Variants of a minibinder against a Bacillales AAA family ATPase

Our target is an AAA family ATPase from Bacillales.

The target sequence: MKKKIYKRIHIIGSVGSGKTTLAKEISSKLGIPYYELDNVVWIRNKSGDIKRTEQERKEYLTSIIQTDSWIIEGVHNEEWVSNCFNSADLIIFLDTKYSIRTYRIIKRFLKQKLKLEEANYKPTLEIFFKMFKWNRYFEEVSKVDFFNNYGIHKDKIEVIKNVNCIKKCAFLS

The starting minibinder, 64 residues long: QDYPFLEAAIQRMYEIFRRSGLDELLSNPSPRLRRRLVEALRSGDPRAIVAALLEILESAERRQ

Here is the predicted structure of the unmutated complex.
Amino acid sequence: MKKKIYKRIHIIGSVGSGKTTLAKEISSKLGIPYYELDNVVWIRNKSGDIKRTEQERKEYLTSIIQTDSWIIEGVHNEEWVSNCFNSADLIIFLDTKYSIRTYRIIKRFLKQKLKLEEANYKPTLEIFFKMFKWNRYFEEVSKVDFFNNYGIHKDKIEVIKNVNCIKKCAFLS
Amino acid sequence: QDYPFLEAAIQRMYEIFRRSGLDELLSNPSPRLRRRLVEALRSGDPRAIVAALLEILESAERRQ
């Protein structure tokens, strides 16, 4: 029986879904580089992050998806991401429960605020509430839009609702 | 199902933040409120965590 081999994987999920952890785990196990869409949106700069235009994001993503193997993770499902979905061998949709995502957002913020976890920037209540705004928008709008806009890819979409299911998918080899 | 409870509590916390404009609302909770937050974090219960955090924000707003 032939195993299905996945080399080009896109992970989509909301804030607090576990998408970055899963991307790192698969990257480590398969020896495949991973990329965060937030770093495609933003050029990280000590004097202040610079936001790419959508055309610049598409061009940057093109350089990644032309390679033989890649893992891309992010919340975004706009048109500038569409070629990543087209090129992927597997799309993982992390449908983690809203309550679990809420817990993770709060826990991470409090750990950073109490200096129990390093943060790239000062954790502010403004950023904290933005994360919940994005999380609610994902639950109410983005999830539906993703399946409406990219339903043609349904044969390669795996919806993961459970942490144990994530561990199963992470062993795809 | 926790969604309506969690959403309502988060919205209430946001309203406190918007009214106060204070990013430091969490900087100095009482020992009792801090203990309740730590216990909620250890429990892993999203409802307990949100409730404890909301009480801290409400207490801090009253002191403003």
């Amino acid at each position: 029986m032939k195993k299905k081999i996945y080399k080009r994987i896109h992970i989509i999920g909301s804030v607090g879904s576990g998408k970055t952890t899963l991307a790192k785990e698969i990257s480590s196990k398969l020896g495949i580089p991973y990329y965060e869409l937030d770093n495609v949106v933003w050029i990280r700069n000590k004097s202040g992050d610079i936001k790419r235009t959508e055309q610049e994001r598409k061009e940057y993503l093109t350089s990644i998806i032309q390679t033989d193997s890649w893992i891309i993770e992010g919340v975004h499902n706009e048109e500038w991401v569409s070629n990543c979905f087209n090129s992927a061998d597997l799309i993982i949709f992390l449908d983690t429960k809203y309550s679990i995502r809420t817990y993770r957002i709060i826990k991470r913020f409090l750990k950073q605020k109490l200096k129990l976890e390093e943060a790239n920037y000062k954790p502010t209540l403004e950023i904290f509430f933005k994360m919940f705004k994005w999380n609610r928008y994902f639950e109410e709008v983005s999830k539906v839009d993703f399946f409406n806009n990219y339903g043609i890819h349904k044969d390669k979409i795996e919806v993961i609702k459970n942490v144990n299911c994530i561990k199963k998918c992470a062993f795809l080899s | 199902q926790d969604y309506p409870f969690l959403e309502a509590a988060i919205q209430r916390m946001y309203e406190i933040f918007r009214r106060s404009g204070l990013d430091e609302l969490l900087s100095n909770p009482s020992p009792r409120l801090r203990r309740r937050l730590v216990e909620a974090l250890r429990s892993g219960d999203p409802r307990a965590i949100v409730a404890a955090l909301l009480e801290i924000l409400e207490s801090a707003e009253r002191r403003q």

Every structure and outcome we discuss is a computed prediction, not a measurement.

We begin with I10W+M13K, both in the binder's first helix, and the pair ranks far worse than the starting design. Originally, Ile10 rests against the target's Phe132 and Met13 against its Phe129, whereas the variant cannot be placed reliably on the target. A bulky tryptophan may crowd this aromatic surface, and a charged lysine may suit it poorly, but we cannot separate the two. The starting design remains our reference, the best so far.

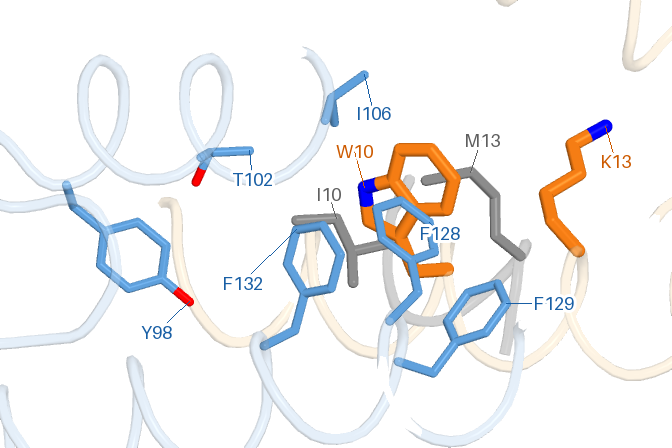
I10W+M13K near target Ile106, Phe128, Phe129 and Phe132, with old side chains in gray, new ones in orange and target residues in blue. Only one of the repeated predictions is pictured each time, with dashes for its possible hydrogen bonds; the text counts only contacts that most of the models share.

Next comes L41K, in the third helix, which is expected to hurt badly. The binder's leucine lies against Lys107 and Leu110 of the target, and with lysine no dependable complex emerges. The likely trouble is that we trade a hydrophobic contact for a positive charge beside another positive charge.

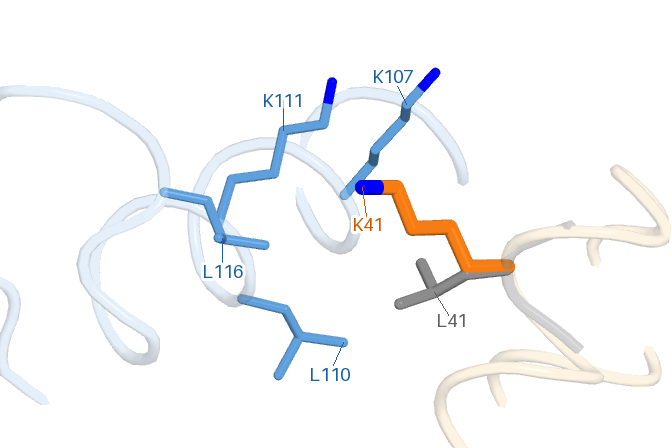
L41K, laid onto the earlier design's pose, with target Lys107, Leu110, Lys111 and Leu116.

In round three, Q1M+S27D ranks better. Neither original residue has a steady partner on the target. Now Met1, at the binder's tip, grazes target Ser99, and Asp27, in the second helix, forms salt bridges with target Lys113 and Lys122. Elsewhere, binder Arg34 gains a hydrogen bond to the target's Leu114 backbone, while binder Tyr3 loses one to Glu140. Pairing an acid with lysines is a plausible explanation, though neither substitution is tested alone. Both go into the new reference.

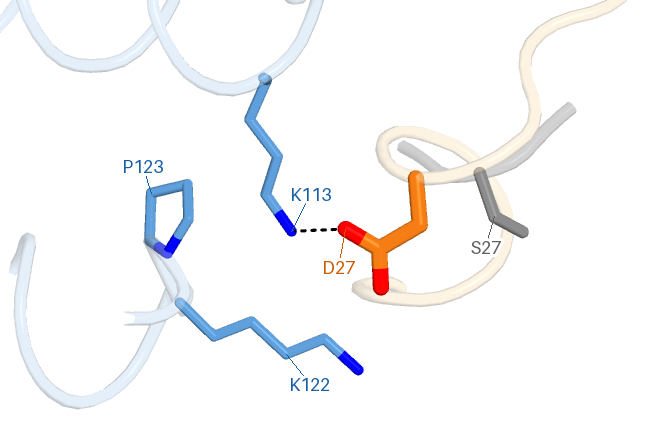
S27D, with the old binder laid onto the new pose, beside target Lys113, Lys122 and Pro123.

Staying in the second helix, we have L26I, which ranks worse. Leu26 reaches the target's Phe109, Lys113 and Leu125, but isoleucine keeps only Lys113. Both side chains are hydrophobic and the same size, so shape seems to matter: isoleucine branches closer to the backbone and misses the two nonpolar partners.

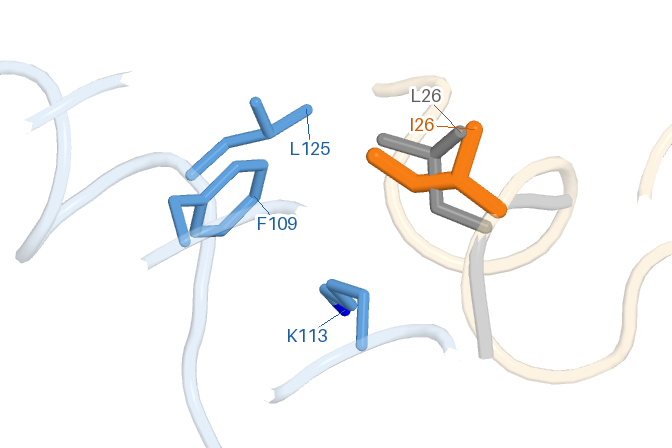
L26I among target Phe109, Lys113 and Leu125.

Y14T+L26D ranks far worse than the reference. Before the change, Tyr14 in the binder's first helix leans on target Phe129, and Leu26 has the partners we just saw. Afterward, the predicted arrangement is uncertain. Threonine offers much less surface than a ring, and aspartate is costly to bury near Phe109 and Leu125, so either could be responsible.

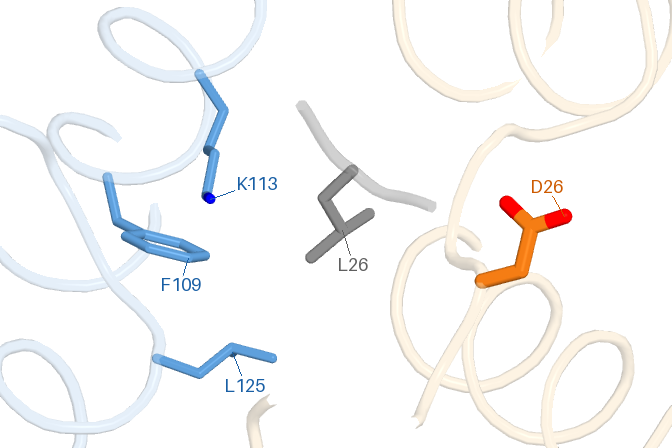
L26D, laid onto the earlier design's pose, with target Phe109, Lys113 and Leu125.

Round six brings D23Y+L26W, both in the second helix, and the expected harm is large. In the reference, Asp23 forms a salt bridge with target Lys113, sits against Thr124 and Leu125, and hydrogen bonds to the Leu125 backbone, close to where the binder's Leu26 fits. The variant has no trustworthy placement. Perhaps two large rings cannot fit this corner, or perhaps losing the aspartate's polar contacts is enough.

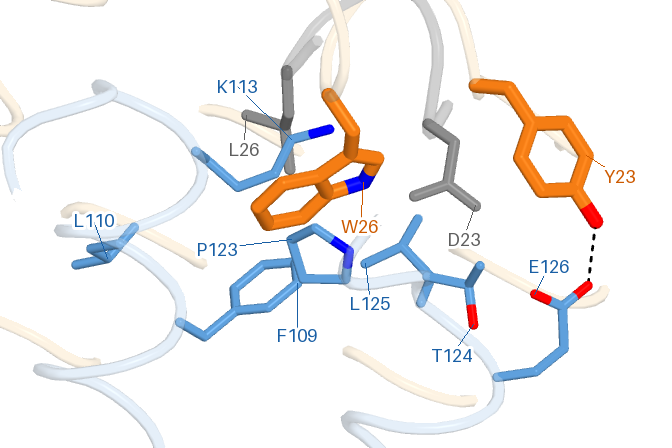
D23Y+L26W near target Phe109, Lys113, Thr124 and Leu125.

With M1H+D23W, the design ranks far worse, and no clear binding mode is predicted. The binder's Met1 only brushes target Ser99, whereas Asp23 holds the target's backbone at Leu125. That makes tryptophan the likelier culprit, although this round cannot clear the histidine.

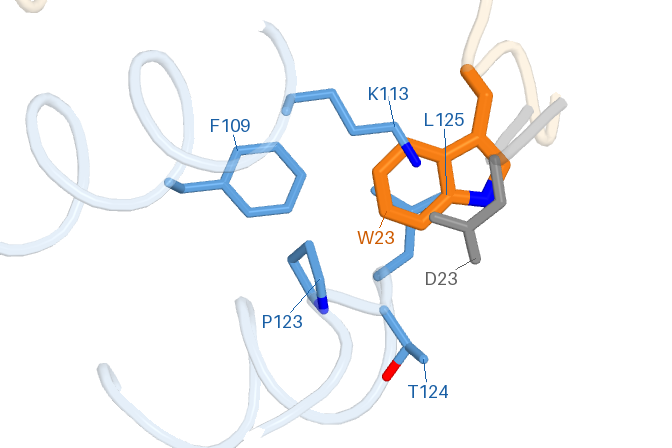
D23W beside target Lys113, Pro123, Thr124 and Leu125.

F17L+D27P is expected to hurt a great deal. Phe17, in the binder's first helix, spans target Leu125, Glu126 and Phe129, and Asp27 pairs with the target's Lys113 and Lys122. The variant's position is too uncertain for us to read new contacts. Leucine gives up an aromatic face, while proline removes a charge and can disturb a helix, and any of these might contribute.

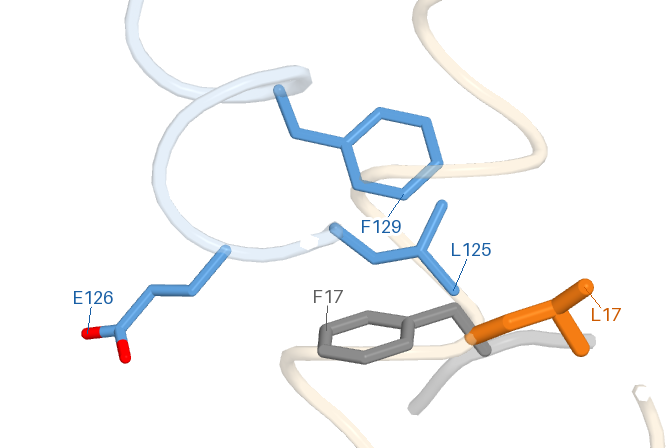
F17L, laid onto the earlier design's pose, with target Leu125, Glu126 and Phe129.

Now take Y14V alone, which ranks worse. Valine still touches target Phe129, as tyrosine does, so the partners alone do not explain the result. It may cover the ring less well, and it is also a fairly poor helix former.

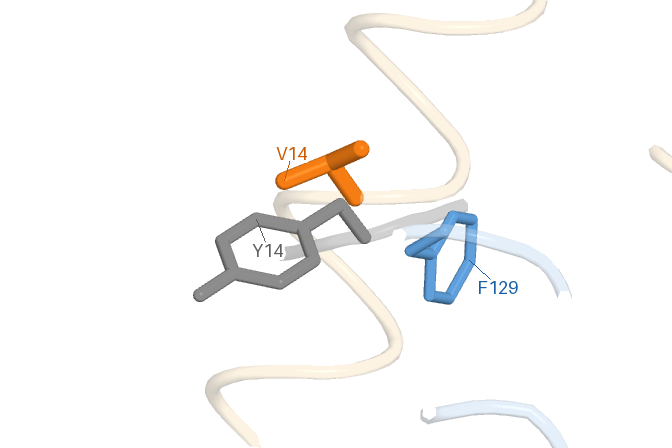
Y14V against target Phe129.

Round ten, P29L+I49V, is expected to help. Binder position 29, in a loop, only skims target Leu114 with either residue. In the fourth helix, Ile49 rests on target Tyr103, while the smaller valine lightly touches Tyr103 and Leu110. The binder also shifts: its Leu6 and Met13 meet target Tyr103, its Ile10 leaves Phe132 and gains Ser99, and its Glu7 loses a salt bridge to Arg136. The benefit may come from this reseating, since the local contacts offer little explanation. We carry both substitutions forward.

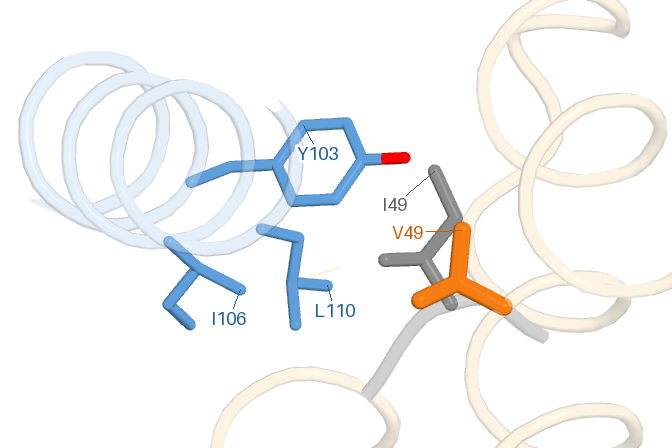
I49V with target Tyr103, Ile106 and Leu110.

Against that new reference, D23R ranks worse. Arginine just grazes target Leu125, giving up the aspartate's backbone hydrogen bond, its Thr124 contact and its salt bridge to Lys113. The binder shifts as well, regaining some earlier first-helix contacts. A long, positive side chain probably cannot do the job of a short hydrogen bond acceptor here.

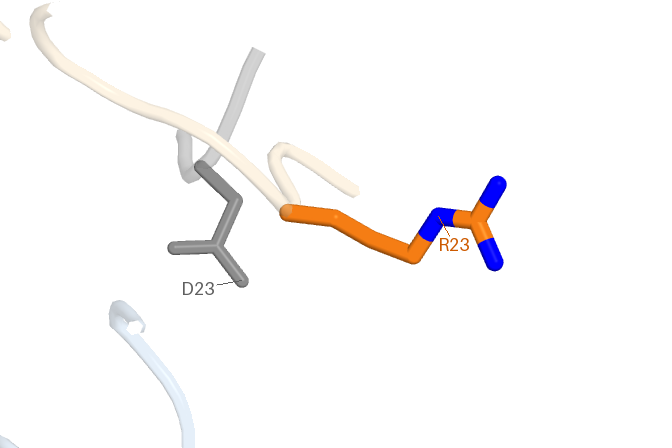
D23R, with the old binder laid onto the new pose and no target residue near enough to draw.

R34Y+V49L leaves the ranking about where it is. In the third helix, Tyr34 keeps the arginine's hydrogen bond to the target's Leu114 backbone and adds packing against that residue. Leu49 sits more fully on target Tyr103 and Leu110 than valine does. However, binder Leu22 loses touch with target Leu125, and binder Asp23 with Thr124, so gains and losses may cancel. We keep the reference.

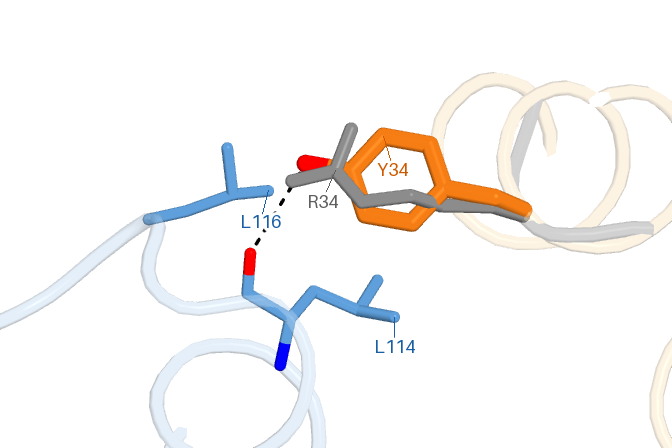
R34Y beside target Leu114 and Leu116.

The pair I10L+R34Q ranks far worse. Ile10 contacts the target's Ser99, Thr102, Tyr103 and Ile106; leucine keeps Thr102 and Ile106 and picks up Phe132. Gln34 lies against target Leu114 but lacks the backbone hydrogen bond. The binder moves, taking its Leu6 and Met13 off target Tyr103. The cost could come from the lost bond, the altered seating of the first helix, or both.

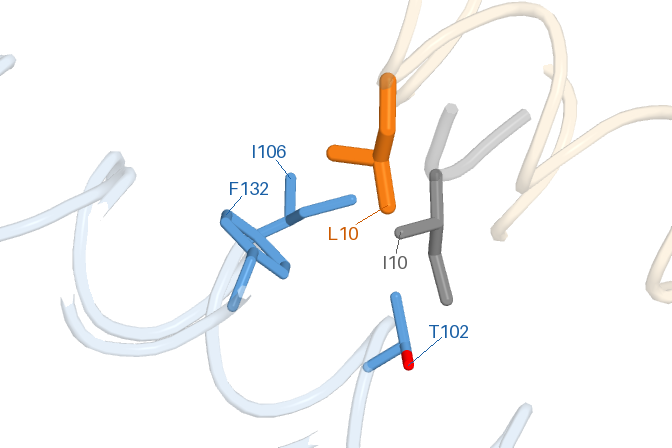
I10L, with the old binder laid onto the new pose, near target Thr102, Ile106 and Phe132.

For E7G, in the first helix, the prediction is that it hurts severely, leaving no reliable complex. The reference's Glu7 makes only a glancing contact with target Ser99, which hardly accounts for this. Glycine makes a backbone more flexible, so it may destabilize a helix that carries much of the interface.

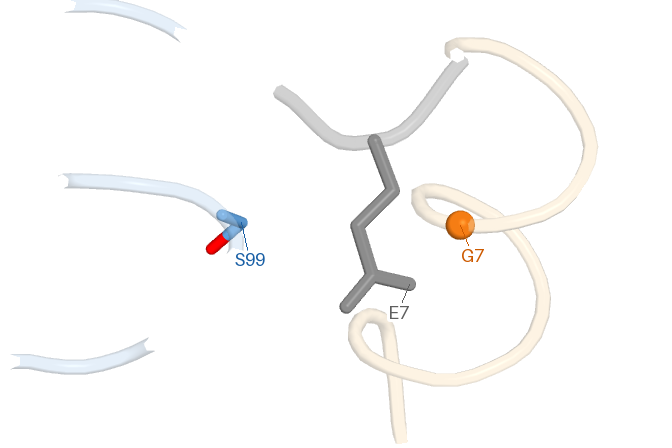
E7G, laid onto the earlier design's pose, with target Ser99.

Round fifteen is L37A, in the third helix, and it ranks better. Alanine keeps both of the leucine's target partners, Leu110 and Leu114. The binder settles differently, with its Tyr3 now against target Tyr98, Ser99 and Thr102, although its Ile10 leaves Ser99 and Thr102 and its Met13 leaves Tyr103. The smaller side chain seems to make room for a better overall fit, and this design becomes the reference.

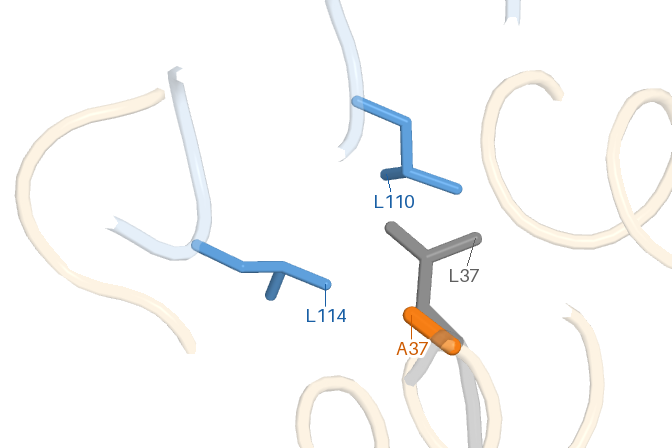
L37A against target Leu110 and Leu114.

Then L6K+L26A ranks far worse, without a credible bound arrangement. In the reference, Leu6 of the first helix covers target Ser99, Thr102 and Tyr103, while Leu26 meets target Phe109, Lys113 and Leu125. Putting a charge in one patch and shortening the side chain in the other may weaken both, but we cannot apportion the damage.

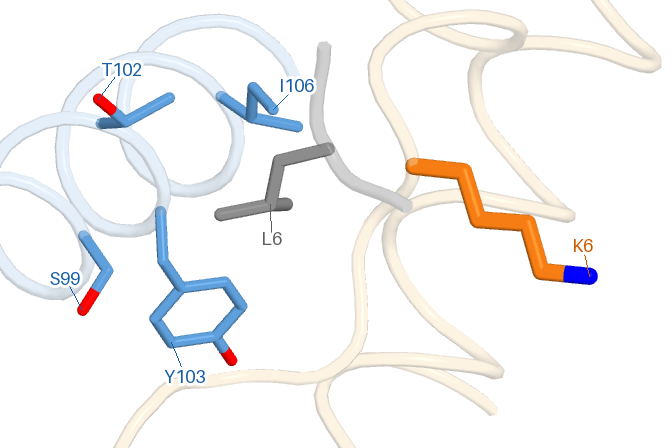
L6K near target Ser99, Thr102, Tyr103 and Ile106.

With D23N, the design ranks about the same. Aspartate lies against target Thr124 and Leu125 and hydrogen bonds to the Leu125 backbone. Asparagine makes a backbone-to-backbone hydrogen bond with Leu125 and also bonds to the backbone of target Glu126. This suggests that being short and polar matters more here than being charged. The reference keeps Asp23.

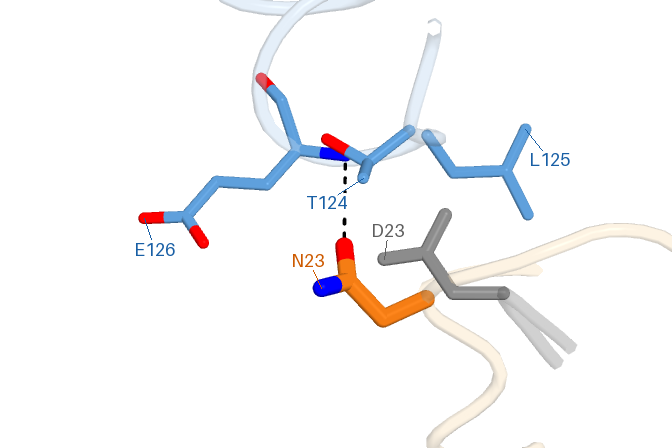
D23N with target Thr124, Leu125 and Glu126.

The best design overall is therefore the one from round fifteen. It carries Q1M+S27D+P29L+L37A+I49V, ranks far better than the start, and has a confidently predicted interface.

Its sequence: MDYPFLEAAIQRMYEIFRRSGLDELLDNLSPRLRRRAVEALRSGDPRAVVAALLEILESAERRQ

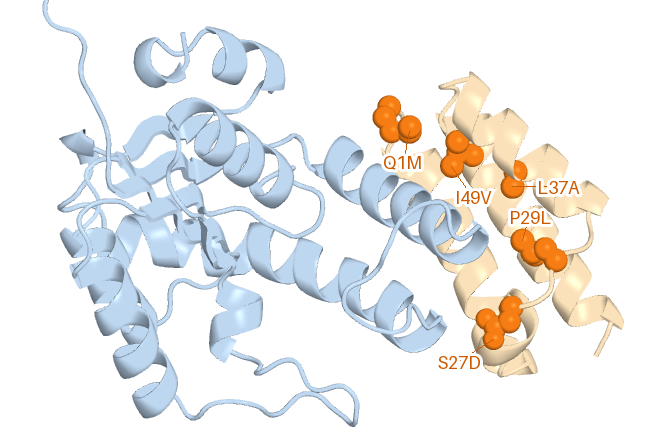
The whole final complex, with the target in pale blue, the binder in pale orange and side chains that differ from the start as orange spheres.

So what does this target want from a binder? The predictions favor a broad hydrophobic face. Along the binder's first helix, Tyr3 and Leu6 cover the target around Ser99 and Thr102, while Ile10, Met13, Tyr14 and Phe17 gather around target Phe129, with tyrosine preferred to valine at 14. Binder position 26 favors leucine, even over isoleucine, for reaching target Phe109 and Leu125. Facing target Leu110, the preference is for a small alanine at 37 and a nonpolar leucine at 41. The binder's Pro46, Val49, Val50, Leu53 and Leu57 complete the face, though of these only position 49 is varied.

Around that face, the predictions favor a short polar residue at binder position 23, aspartate or asparagine, to bond with the target's backbone at Leu125. With less direct evidence, they also favor an acid at 27 for target Lys113 and a hydrogen bond donor at 34 that reaches the target's Leu114 backbone. They argue against charges in the hydrophobic face, large side chains at 23 and glycine at 7. And the alanine at 37 reminds us that a bigger hydrophobic residue does not always mean better predicted binding.